Researcher: The target is NAD(P)H-quinone oxidoreductase subunit N from Synechococcus elongatus: MALITTGSKFLRALEQEGALAVYAPLEGGYEGRYLRRLRSKGYSALTYSARGLGDPAQFLMDIHGVRPPHLGKQTIGNEAAVGRVEYVLPLVGYPLQNLPANAKGLVLWLLEGHVLSPQELSYFVTLPQAEPRLKVVIEMGGDRGFSWQPLAAVAEAA

The starting design is a 71-residue minibinder: SMIPEFARKLRRLRIMLRRLQRELRRLEEEGPAGAGSPEGRRVAKAIRETRQAIRFTKVLIEFEIEPEAMQ

The predicted pose of the binder on its target:
């Protein structure tokens, strides 16, 4: 711990890079610790698992419809075949539109990032570039201590 | 005091959550029997997407009521 004001260095790295890969002990709790620090510095924050994310390009920034299947009938099915029944609010786009007026930005903290494809990792590298108020943190795996690197480095190696 | 737009957003999210939960129950109760059939695969996909939408909506509700987000 003596080698780190880890919160300050982490925050600077996140603001500079936009997207970081992190490695944290399996016992957990590190996202909560770092999220509290991010919030104290003016960020709103969300935590979600990459495992249940679906296609990030489809679901994170724009509203998406969920069309229920037909169950042996044509009435709702005919309508649903041309339209959607339920709308899914975007996990990231909605909070970005609704940030408190004095917020610095939004941090998306993804758990289980090892399930992300190289294409999905590249998407997360570029997303903060297109939306500067967004920062992305992806937990890639366990380690004995908390460490990080630019997500671009992980995306290129994948 | 709370602004009317915040209360309206939260109410909308809660309504959406309940509609999604109803749809999930419908899918789980009336879906096709065969998991390997085309119909079974479509129902399984709809279940996964509806569960995802429920989880997204719950996260967004927590975002709207979180004290830091309200300041």
């Amino acid at each position: 711990m003596a080698l780190i004001t880890t919160g300050s260095k982490f925050l600077r790295a996140l603001e500079q890079e936009g997207a970081l890969a992190v490695y944290a002990p399996l016992e957990g709790g590190y996202e909560g610790r770092y999220l509290r620090r991010l919030r104290s510095k003016g960020y709103s924050a969300l935590t979600y698992s990459a495992r249940g994310l679906g296609d990030p390009a489809q679901f994170l920034m724009d509203i998406h419809g969920v069309r229920p299947p037909h169950l042996g009938k044509q009435t709702i099915g005919n309508e649903a075949a041309v339209g959607r029944v339920e709308y899914v609010l975007p996990l990231v786009g909605y909070p970005l539109q609704n940030l408190p007026a004095n917020a610095k930005g939004l941090v998306l903290w993804l758990l289980e990032g090892h399930v992300l494809s190289p294409q999905e990792l590249s998407y997360f590298v570029t997303l903060p570039q297109a939306e500067p108020r967004l920062k992305v943190v992806i937990e890639m795996g366990g380690d004995r201590g908390f460490s990080w690197q630019p997500l671009a480095a992980v995306a290129e190696a994948a | 005091s709370m602004i009317p737009e915040f209360a309206r957003k939260l109410r909308r999210l809660r309504i959406m959550l309940r509609r999604l939960q109803r749809e999930l129950r419908r899918l789980e109760e009336e879906g096709p029997a065969g998991a390997g059939s085309p119909e079974g695969r479509r129902v399984a996909k709809a279940i996964r997407e509806t569960r995802q939408a429920i989880r997204f909506t719950k996260v967004l509700i927590e975002f709207e009521i979180e004290p830091e987000a309200m300041q």

What is the site like?

Modeller: The target offers nonpolar and aromatic side chains from strands (L46, Y48, V88), helices (F59, Y94, P95) and loops (P68, P69, L71, L89, L91), along with charged ones such as R39 and E86. All structures and binding effects here are computed, so experiments might show something different.

Researcher: How would you classify the binder edits K9->Q + E39->H: affinity-enhancing, affinity-reducing or neutral?

Modeller: Neutral, by prediction. Helix 1 gives up a positive charge and helix 3 a negative one. Neither the start nor this candidate has a reliable placement on the target, and the start remains the current lead.

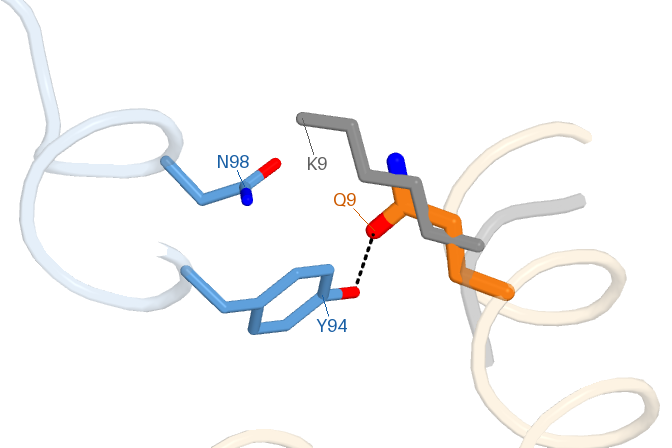
Binder edit K9->Q near target Y94 and N98, with the old side chain gray, the new one orange and target residues blue. Here and below, any dashes link polar atoms that lie close in one sampled model; the discussion ignores those that don't recur across predictions.

Researcher: Does V59->W + L60->W improve binding over the current lead?

Modeller: No, predicted binding declines. Adjacent aliphatic residues in helix 3 become bulky tryptophans. They may be hard to accommodate, but neither design docks clearly enough to tell.

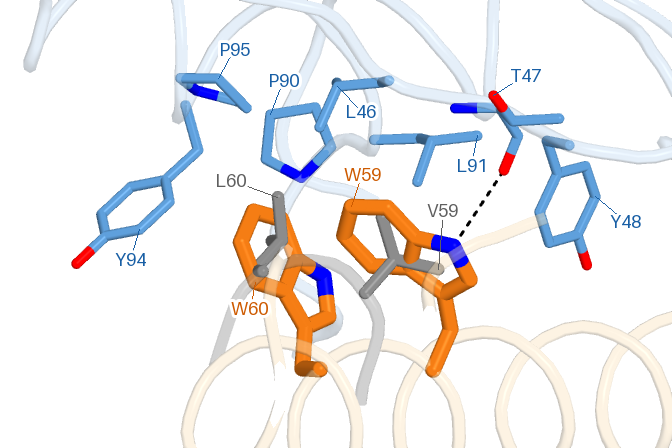
Binder edits V59->W + L60->W with target L46, Y48, L91 and Y94.

Researcher: Does V59->A + A69->Y lose affinity?

Modeller: Yes, modelled affinity is lost. The edits trim a helix 3 side chain and add a ring to the tail loop. The placement stays uncertain, so contacts offer no explanation.

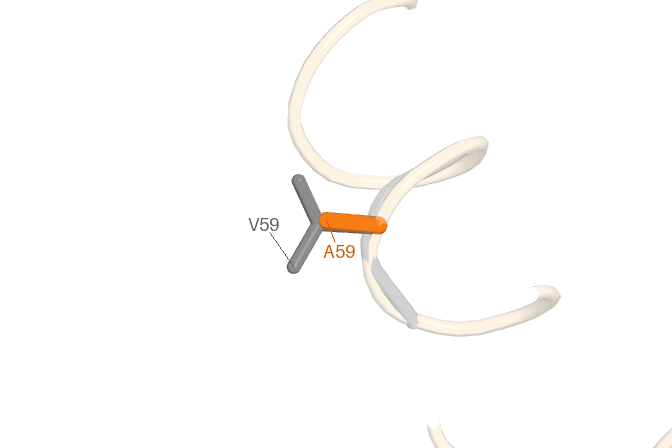
Binder edit V59->A, with the old binder laid onto the new pose and no target residue close enough to draw.

Researcher: Should I worry about K9->H + V43->F?

Modeller: A little: binding is predicted to worsen slightly. Histidine replaces a flexible cation in helix 1, and phenylalanine adds bulk to helix 3, still without a defined binding mode.

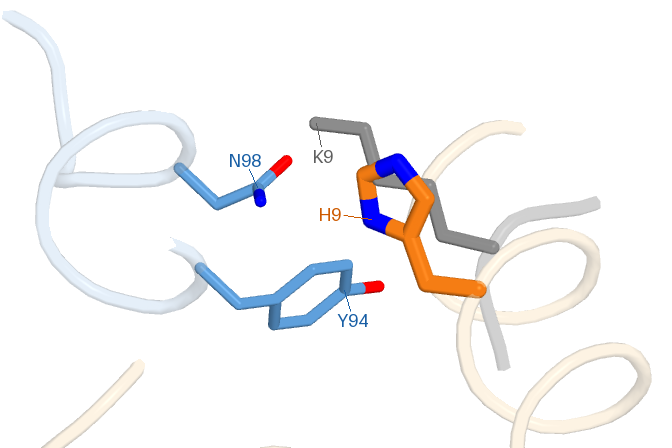
Binder edit K9->H with target Y94 and N98.

Researcher: What is F63->P + A69->I likely to do to binding?

Modeller: It is expected to diminish it. Proline removes an aromatic ring and may disrupt helix 3, while isoleucine enlarges a tail residue. There are no dependable contacts to check this against.

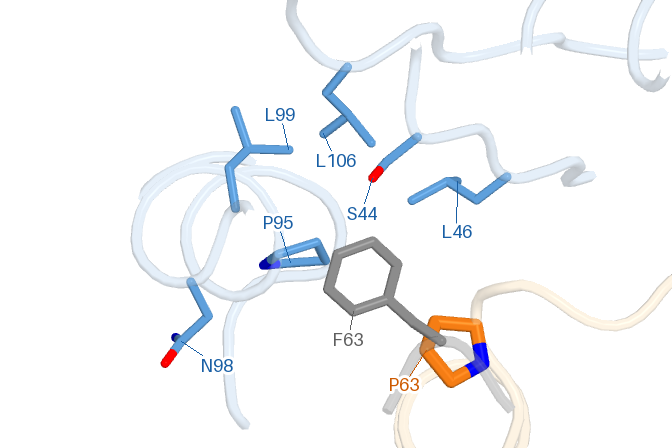
Binder edit F63->P with target L46, P95 and N98.

Researcher: True or false: F56->I + E68->Y binds less tightly than the current lead.

Modeller: False; it is predicted to bind more tightly. The binder now takes a definite position, with I56 in helix 3 against target Y48, F59 and L91. Binder Y68, in the tail, makes no lasting contact. Isoleucine may fit this hydrophobic patch better than the larger ring, although neither edit is isolated. Both carry forward.

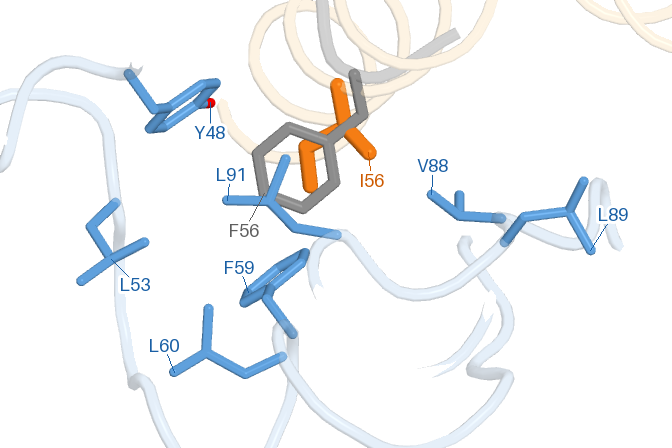
Binder edit F56->I with target Y48, F59, V88 and L91.

Researcher: How would you classify Q52->R + V59->T?

Modeller: Strongly affinity-reducing, by prediction. In helix 3 of the current lead, Q52 hydrogen-bonds to the backbone of target L53 and rests on target F59, while V59 meets target L46, Y48 and L91. With a charge at one position and a hydroxyl at the other, the candidate no longer docks reliably.

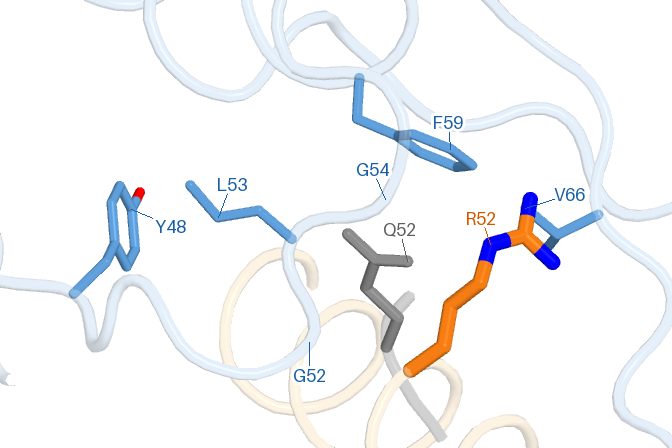
Binder edit Q52->R with target Y48, L53, F59 and V66.

Researcher: Does Q52->R + T57->V improve binding?

Modeller: No, predicted binding declines sharply, and the placement again becomes uncertain. Binder T57, in helix 3, has no consistent target contact to lose. The shared arginine is a possible cause, but it comes with another edit each time.

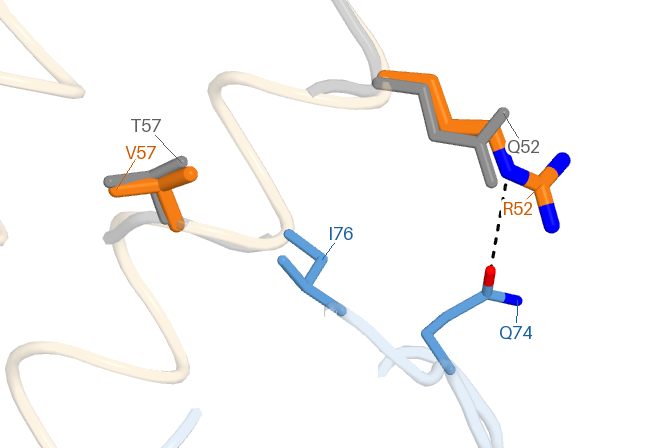
Binder edits Q52->R + T57->V with target Q74 and I76, the old binder laid onto the new pose.

Researcher: Does K9->Q + Q52->R lose affinity?

Modeller: No, it gains a great deal of predicted affinity and becomes the current lead. Binder K9 hydrogen-bonds to target N98, whereas Q9 bonds to target E86 and the backbone of Y87. Binder R52 gives up glutamine's backbone bond and lies against target L53 and F59.

The binder also shifts. Its F6 reaches target L89 and Y94 and its R12 reaches target E86, while its M16, E23 and A53 leave target L89, P68 and V88, respectively. Since neither edit helps in its earlier pairings, the two may jointly favor this new seating.

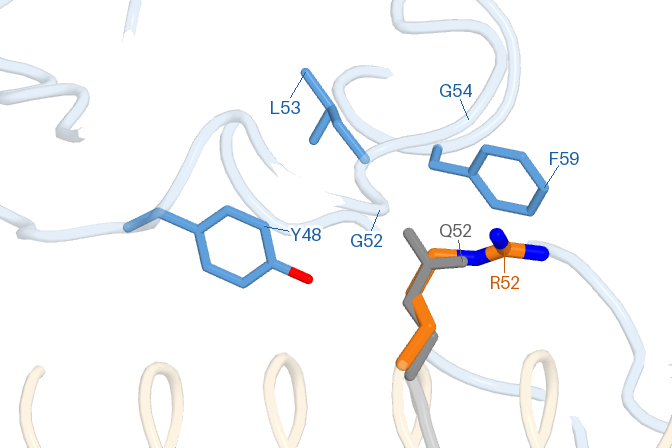
Binder edit Q52->R with target Y48, L53 and F59.

Researcher: Should I worry about E39->S + R55->D?

Modeller: Yes, binding is predicted to worsen greatly. In helix 3, binder position 39 merely grazes the target, at G72 before and Q74 after. Binder D55 touches target Y48 as R55 does, but is shorter and oppositely charged, which may suit that spot less. The binder moves, its F6 losing target L89 and Y94 and its Q9 switching from target E86 to Y94.

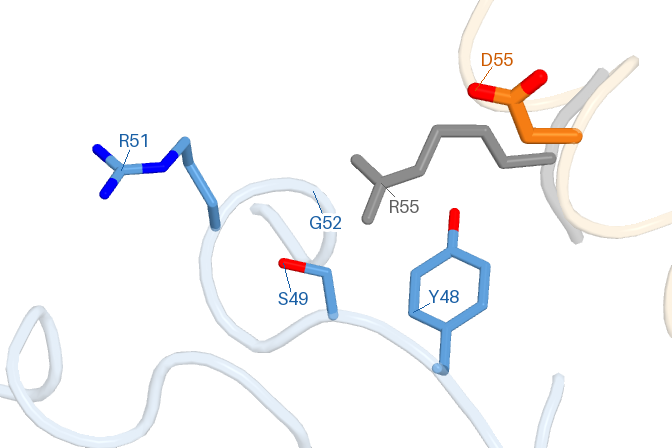
Binder edit R55->D with target Y48, S49 and R51.

Researcher: What is A46->G + T50->V likely to do?

Modeller: Enhance binding slightly, according to the prediction, so both helix 3 edits carry forward. Binder G46 only brushes target P69, where alanine sits against it, and V50 stays as marginal to target V66 as threonine. Elsewhere, binder I56 trades target Y48 for F59, and binder E64 gains contact with target Y94. The benefit may be indirect, as the edited residues' contacts do not explain it.

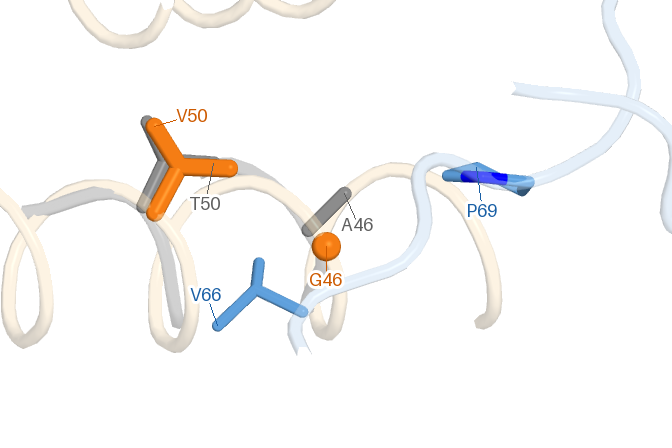
Binder edits A46->G + T50->V with target V66 and P69.

Researcher: True or false: R42->A + V59->T binds less tightly than the current lead.

Modeller: False; modelled binding is roughly equal, and the lead is unchanged. Binder A42 nearly loses arginine's contact with target P69, and T59 keeps target L91 but not L46 or Y48. New contacts may compensate, including binder R19 on target L71 and a hydrogen bond from binder Y68 to the target's G42 backbone. Threonine at 59 is thus tolerated in this setting.

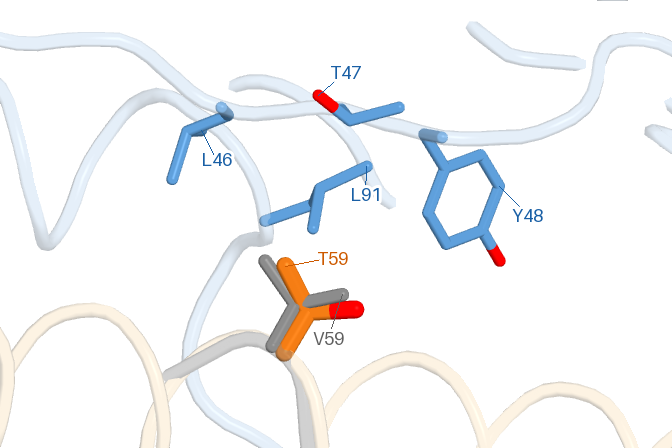
Binder edit V59->T with target L46, Y48 and L91.

Researcher: How would you classify R12->P + L60->F?

Modeller: Strongly affinity-reducing in the model, with no settled docking. In the lead, binder R12 forms a salt bridge with target E86, and binder L60 nestles among target L89, L91, Y94 and P95. Proline removes the charge and may distort helix 1, while phenylalanine may crowd the leucine's niche. Either could be responsible.

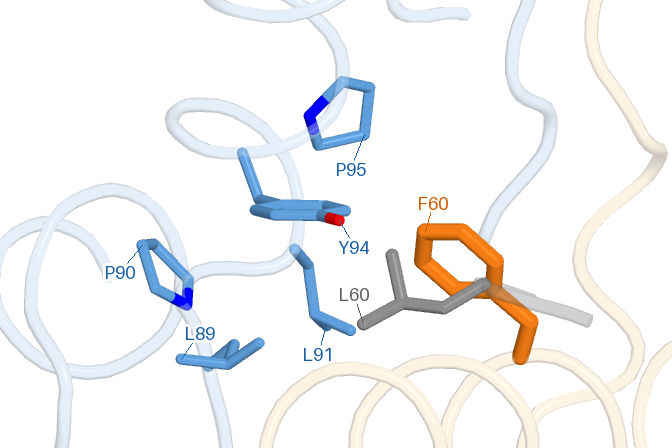
Binder edit L60->F with target L89, L91, Y94 and P95.

Researcher: Does F6->V + R19->L improve binding?

Modeller: No, predicted binding falls steeply, and the interface becomes undefined. In the lead's helix 1, F6 covers target L89 and Y94, whereas R19 just skims target L71. Valine may be too short to replace the ring, though losing the arginine could matter too.

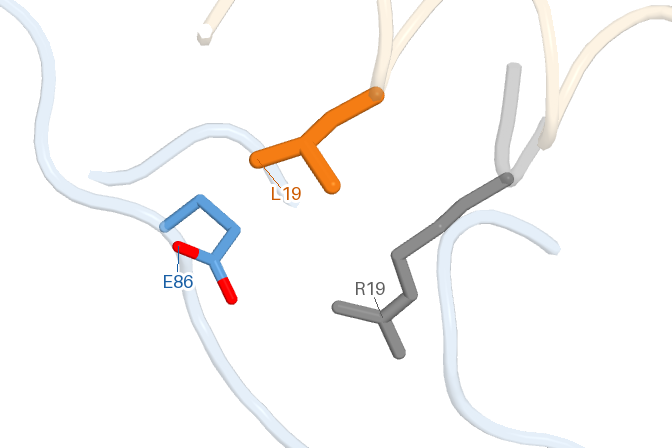
Binder edit R19->L with target E86, the old binder laid onto the new pose.

Researcher: Does R19->W + F63->Y lose affinity?

Modeller: Yes, much of the predicted affinity is lost, along with a reliable placement. Binder F63 lies among target L46, Y94, P95 and N98, where an added hydroxyl may be hard to accommodate. Tryptophan also replaces the binder's peripheral charge at 19, so the cause is unresolved.

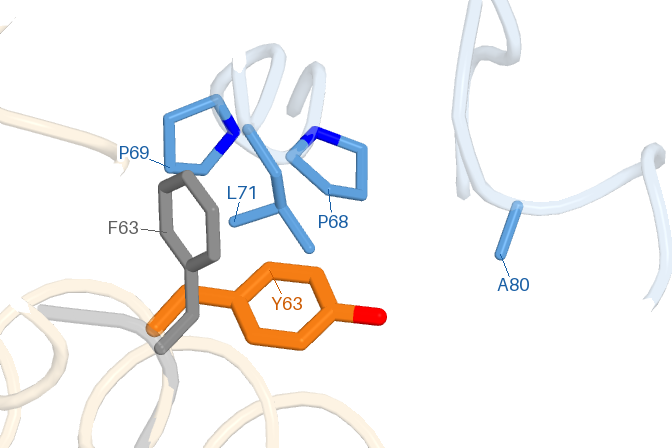
Binder edit F63->Y with target P68, P69 and L71, the old binder laid onto the new pose.

Researcher: Should I worry about E23->L + I56->Q?

Modeller: Yes, binding is predicted to worsen. In helix 1, L23 engages target L71 and I76, where glutamate scarcely reaches L71. Binder Q56 keeps target L91 and adds Y48, but loses F59 and V88. The salt bridge from binder E66 to target R39 also goes, though binder R19 gains one with target E79. A polar amide in the hydrophobic patch plausibly outweighs the gains.

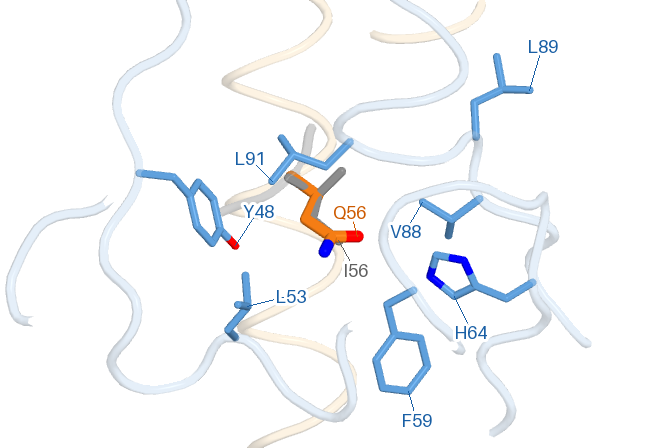
Binder edit I56->Q with target Y48, F59, V88 and L91.

Researcher: What is I56->D + Y68->A likely to do?

Modeller: It is expected to diminish binding greatly. Binder D56 hydrogen-bonds to target Y48 but abandons F59, V88 and L91. Binder A68 touches target S44 and P100, where tyrosine has no stable partner. The pose changes, costing binder F6 its contacts with target L89 and Y94, and binder Q9 its bond to target E86. A carboxylate is probably costly to bury in so nonpolar a patch.

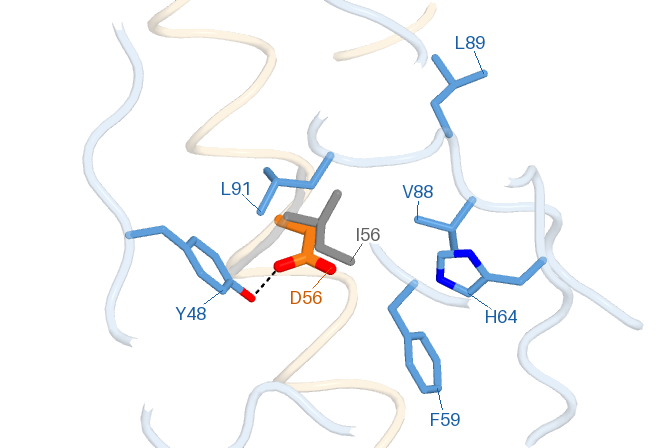
Binder edit I56->D with target Y48, F59, V88 and L91.

Researcher: True or false: E49->W + E66->M binds less tightly than the current lead.

Modeller: True, it is modelled to bind less tightly. In helix 3, E49 hardly reaches target V66, while W49 spreads over target Q58, F59, H64 and V66. However, M66 in the binder's tail loses the salt bridge to target R39, binder I56 leaves target F59 and V88, and binder L60 leaves target L91. The added surface apparently cannot repay those losses.

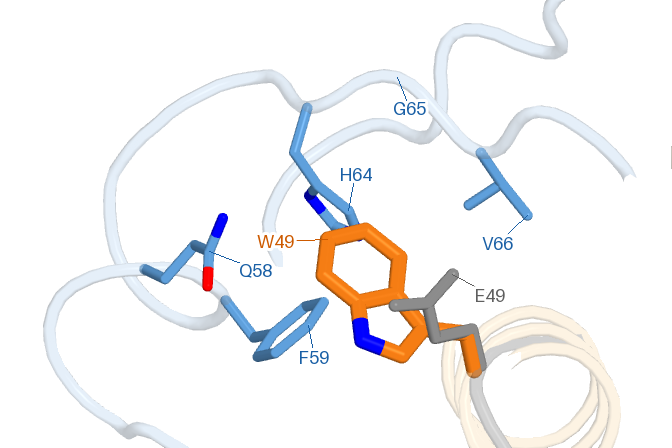
Binder edit E49->W with target Q58, F59, H64 and V66.

Researcher: How would you classify R19->F + L60->M?

Modeller: Strongly affinity-reducing, by prediction. Binder F19 exchanges a glancing contact with target L71 for K73, I76 and V82. Binder M60 keeps target L91, Y94 and P95 but loses L89. Binder I56 also parts from target F59 and L91, and binder F63 from target L46. Helix 1 seems to gain contacts at the expense of helix 3, though neither edit can be singled out.

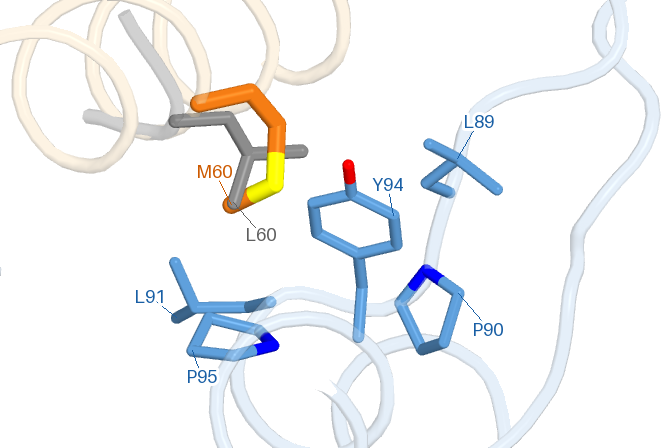
Binder edit L60->M with target L89, L91, Y94 and P95.

Researcher: Which design is best overall?

Modeller: The one carrying K9->Q + A46->G + T50->V + Q52->R + F56->I + E68->Y. It is predicted to bind far better than the start, with a confidently modelled interface.

Its sequence is: SMIPEFARQLRRLRIMLRRLQRELRRLEEEGPAGAGSPEGRRVAKGIREVRRAIRITKVLIEFEIEPYAMQ

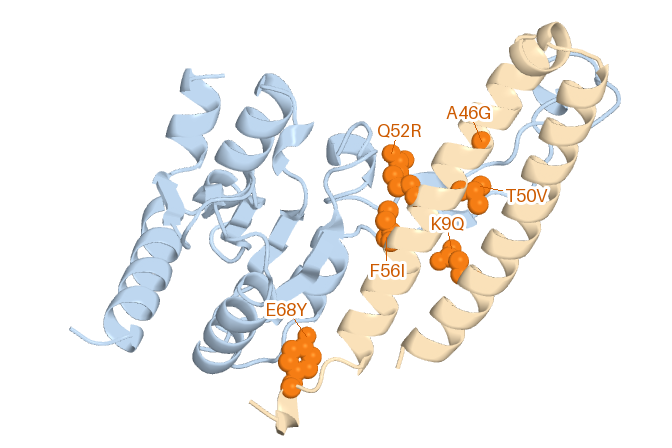
The final complex, with the target pale blue, the binder pale orange and side chains that differ from the start as orange spheres.

Researcher: What does this target want from a binder?

Modeller: The predictions favor a hydrophobic face on helix 3: a branched aliphatic I56 against target F59, V88 and L91; L60 among target L89, L91, Y94 and P95; and an aromatic F63 by target L46 and Y94. Binder V59 adds a compact contact, with threonine tolerated in one pairing. From helix 1, the ring of F6 covers target L89 and Y94.

Around that face they favor matched polar groups. Binder Q9 and R12 engage target E86, binder E64 hydrogen-bonds to target Y94, and binder E66 pairs with target R39. The binder's long R55 lies on target Y48 and bonds to the backbone of S49 and R51. Its R52 rests on target F59, but is favored only in combination with Q9.

The predictions disfavor candidates with polar residues at binder position 56, prolines within the helices, reversed charge at 55, or replacements for F6, L60, F63 or E66. Every candidate with a hydrophobic residue at binder position 19 also fares far worse. These lessons come from paired edits, so each is an inference, but extra contacts at the rim repeatedly fail to make up for disturbed central packing.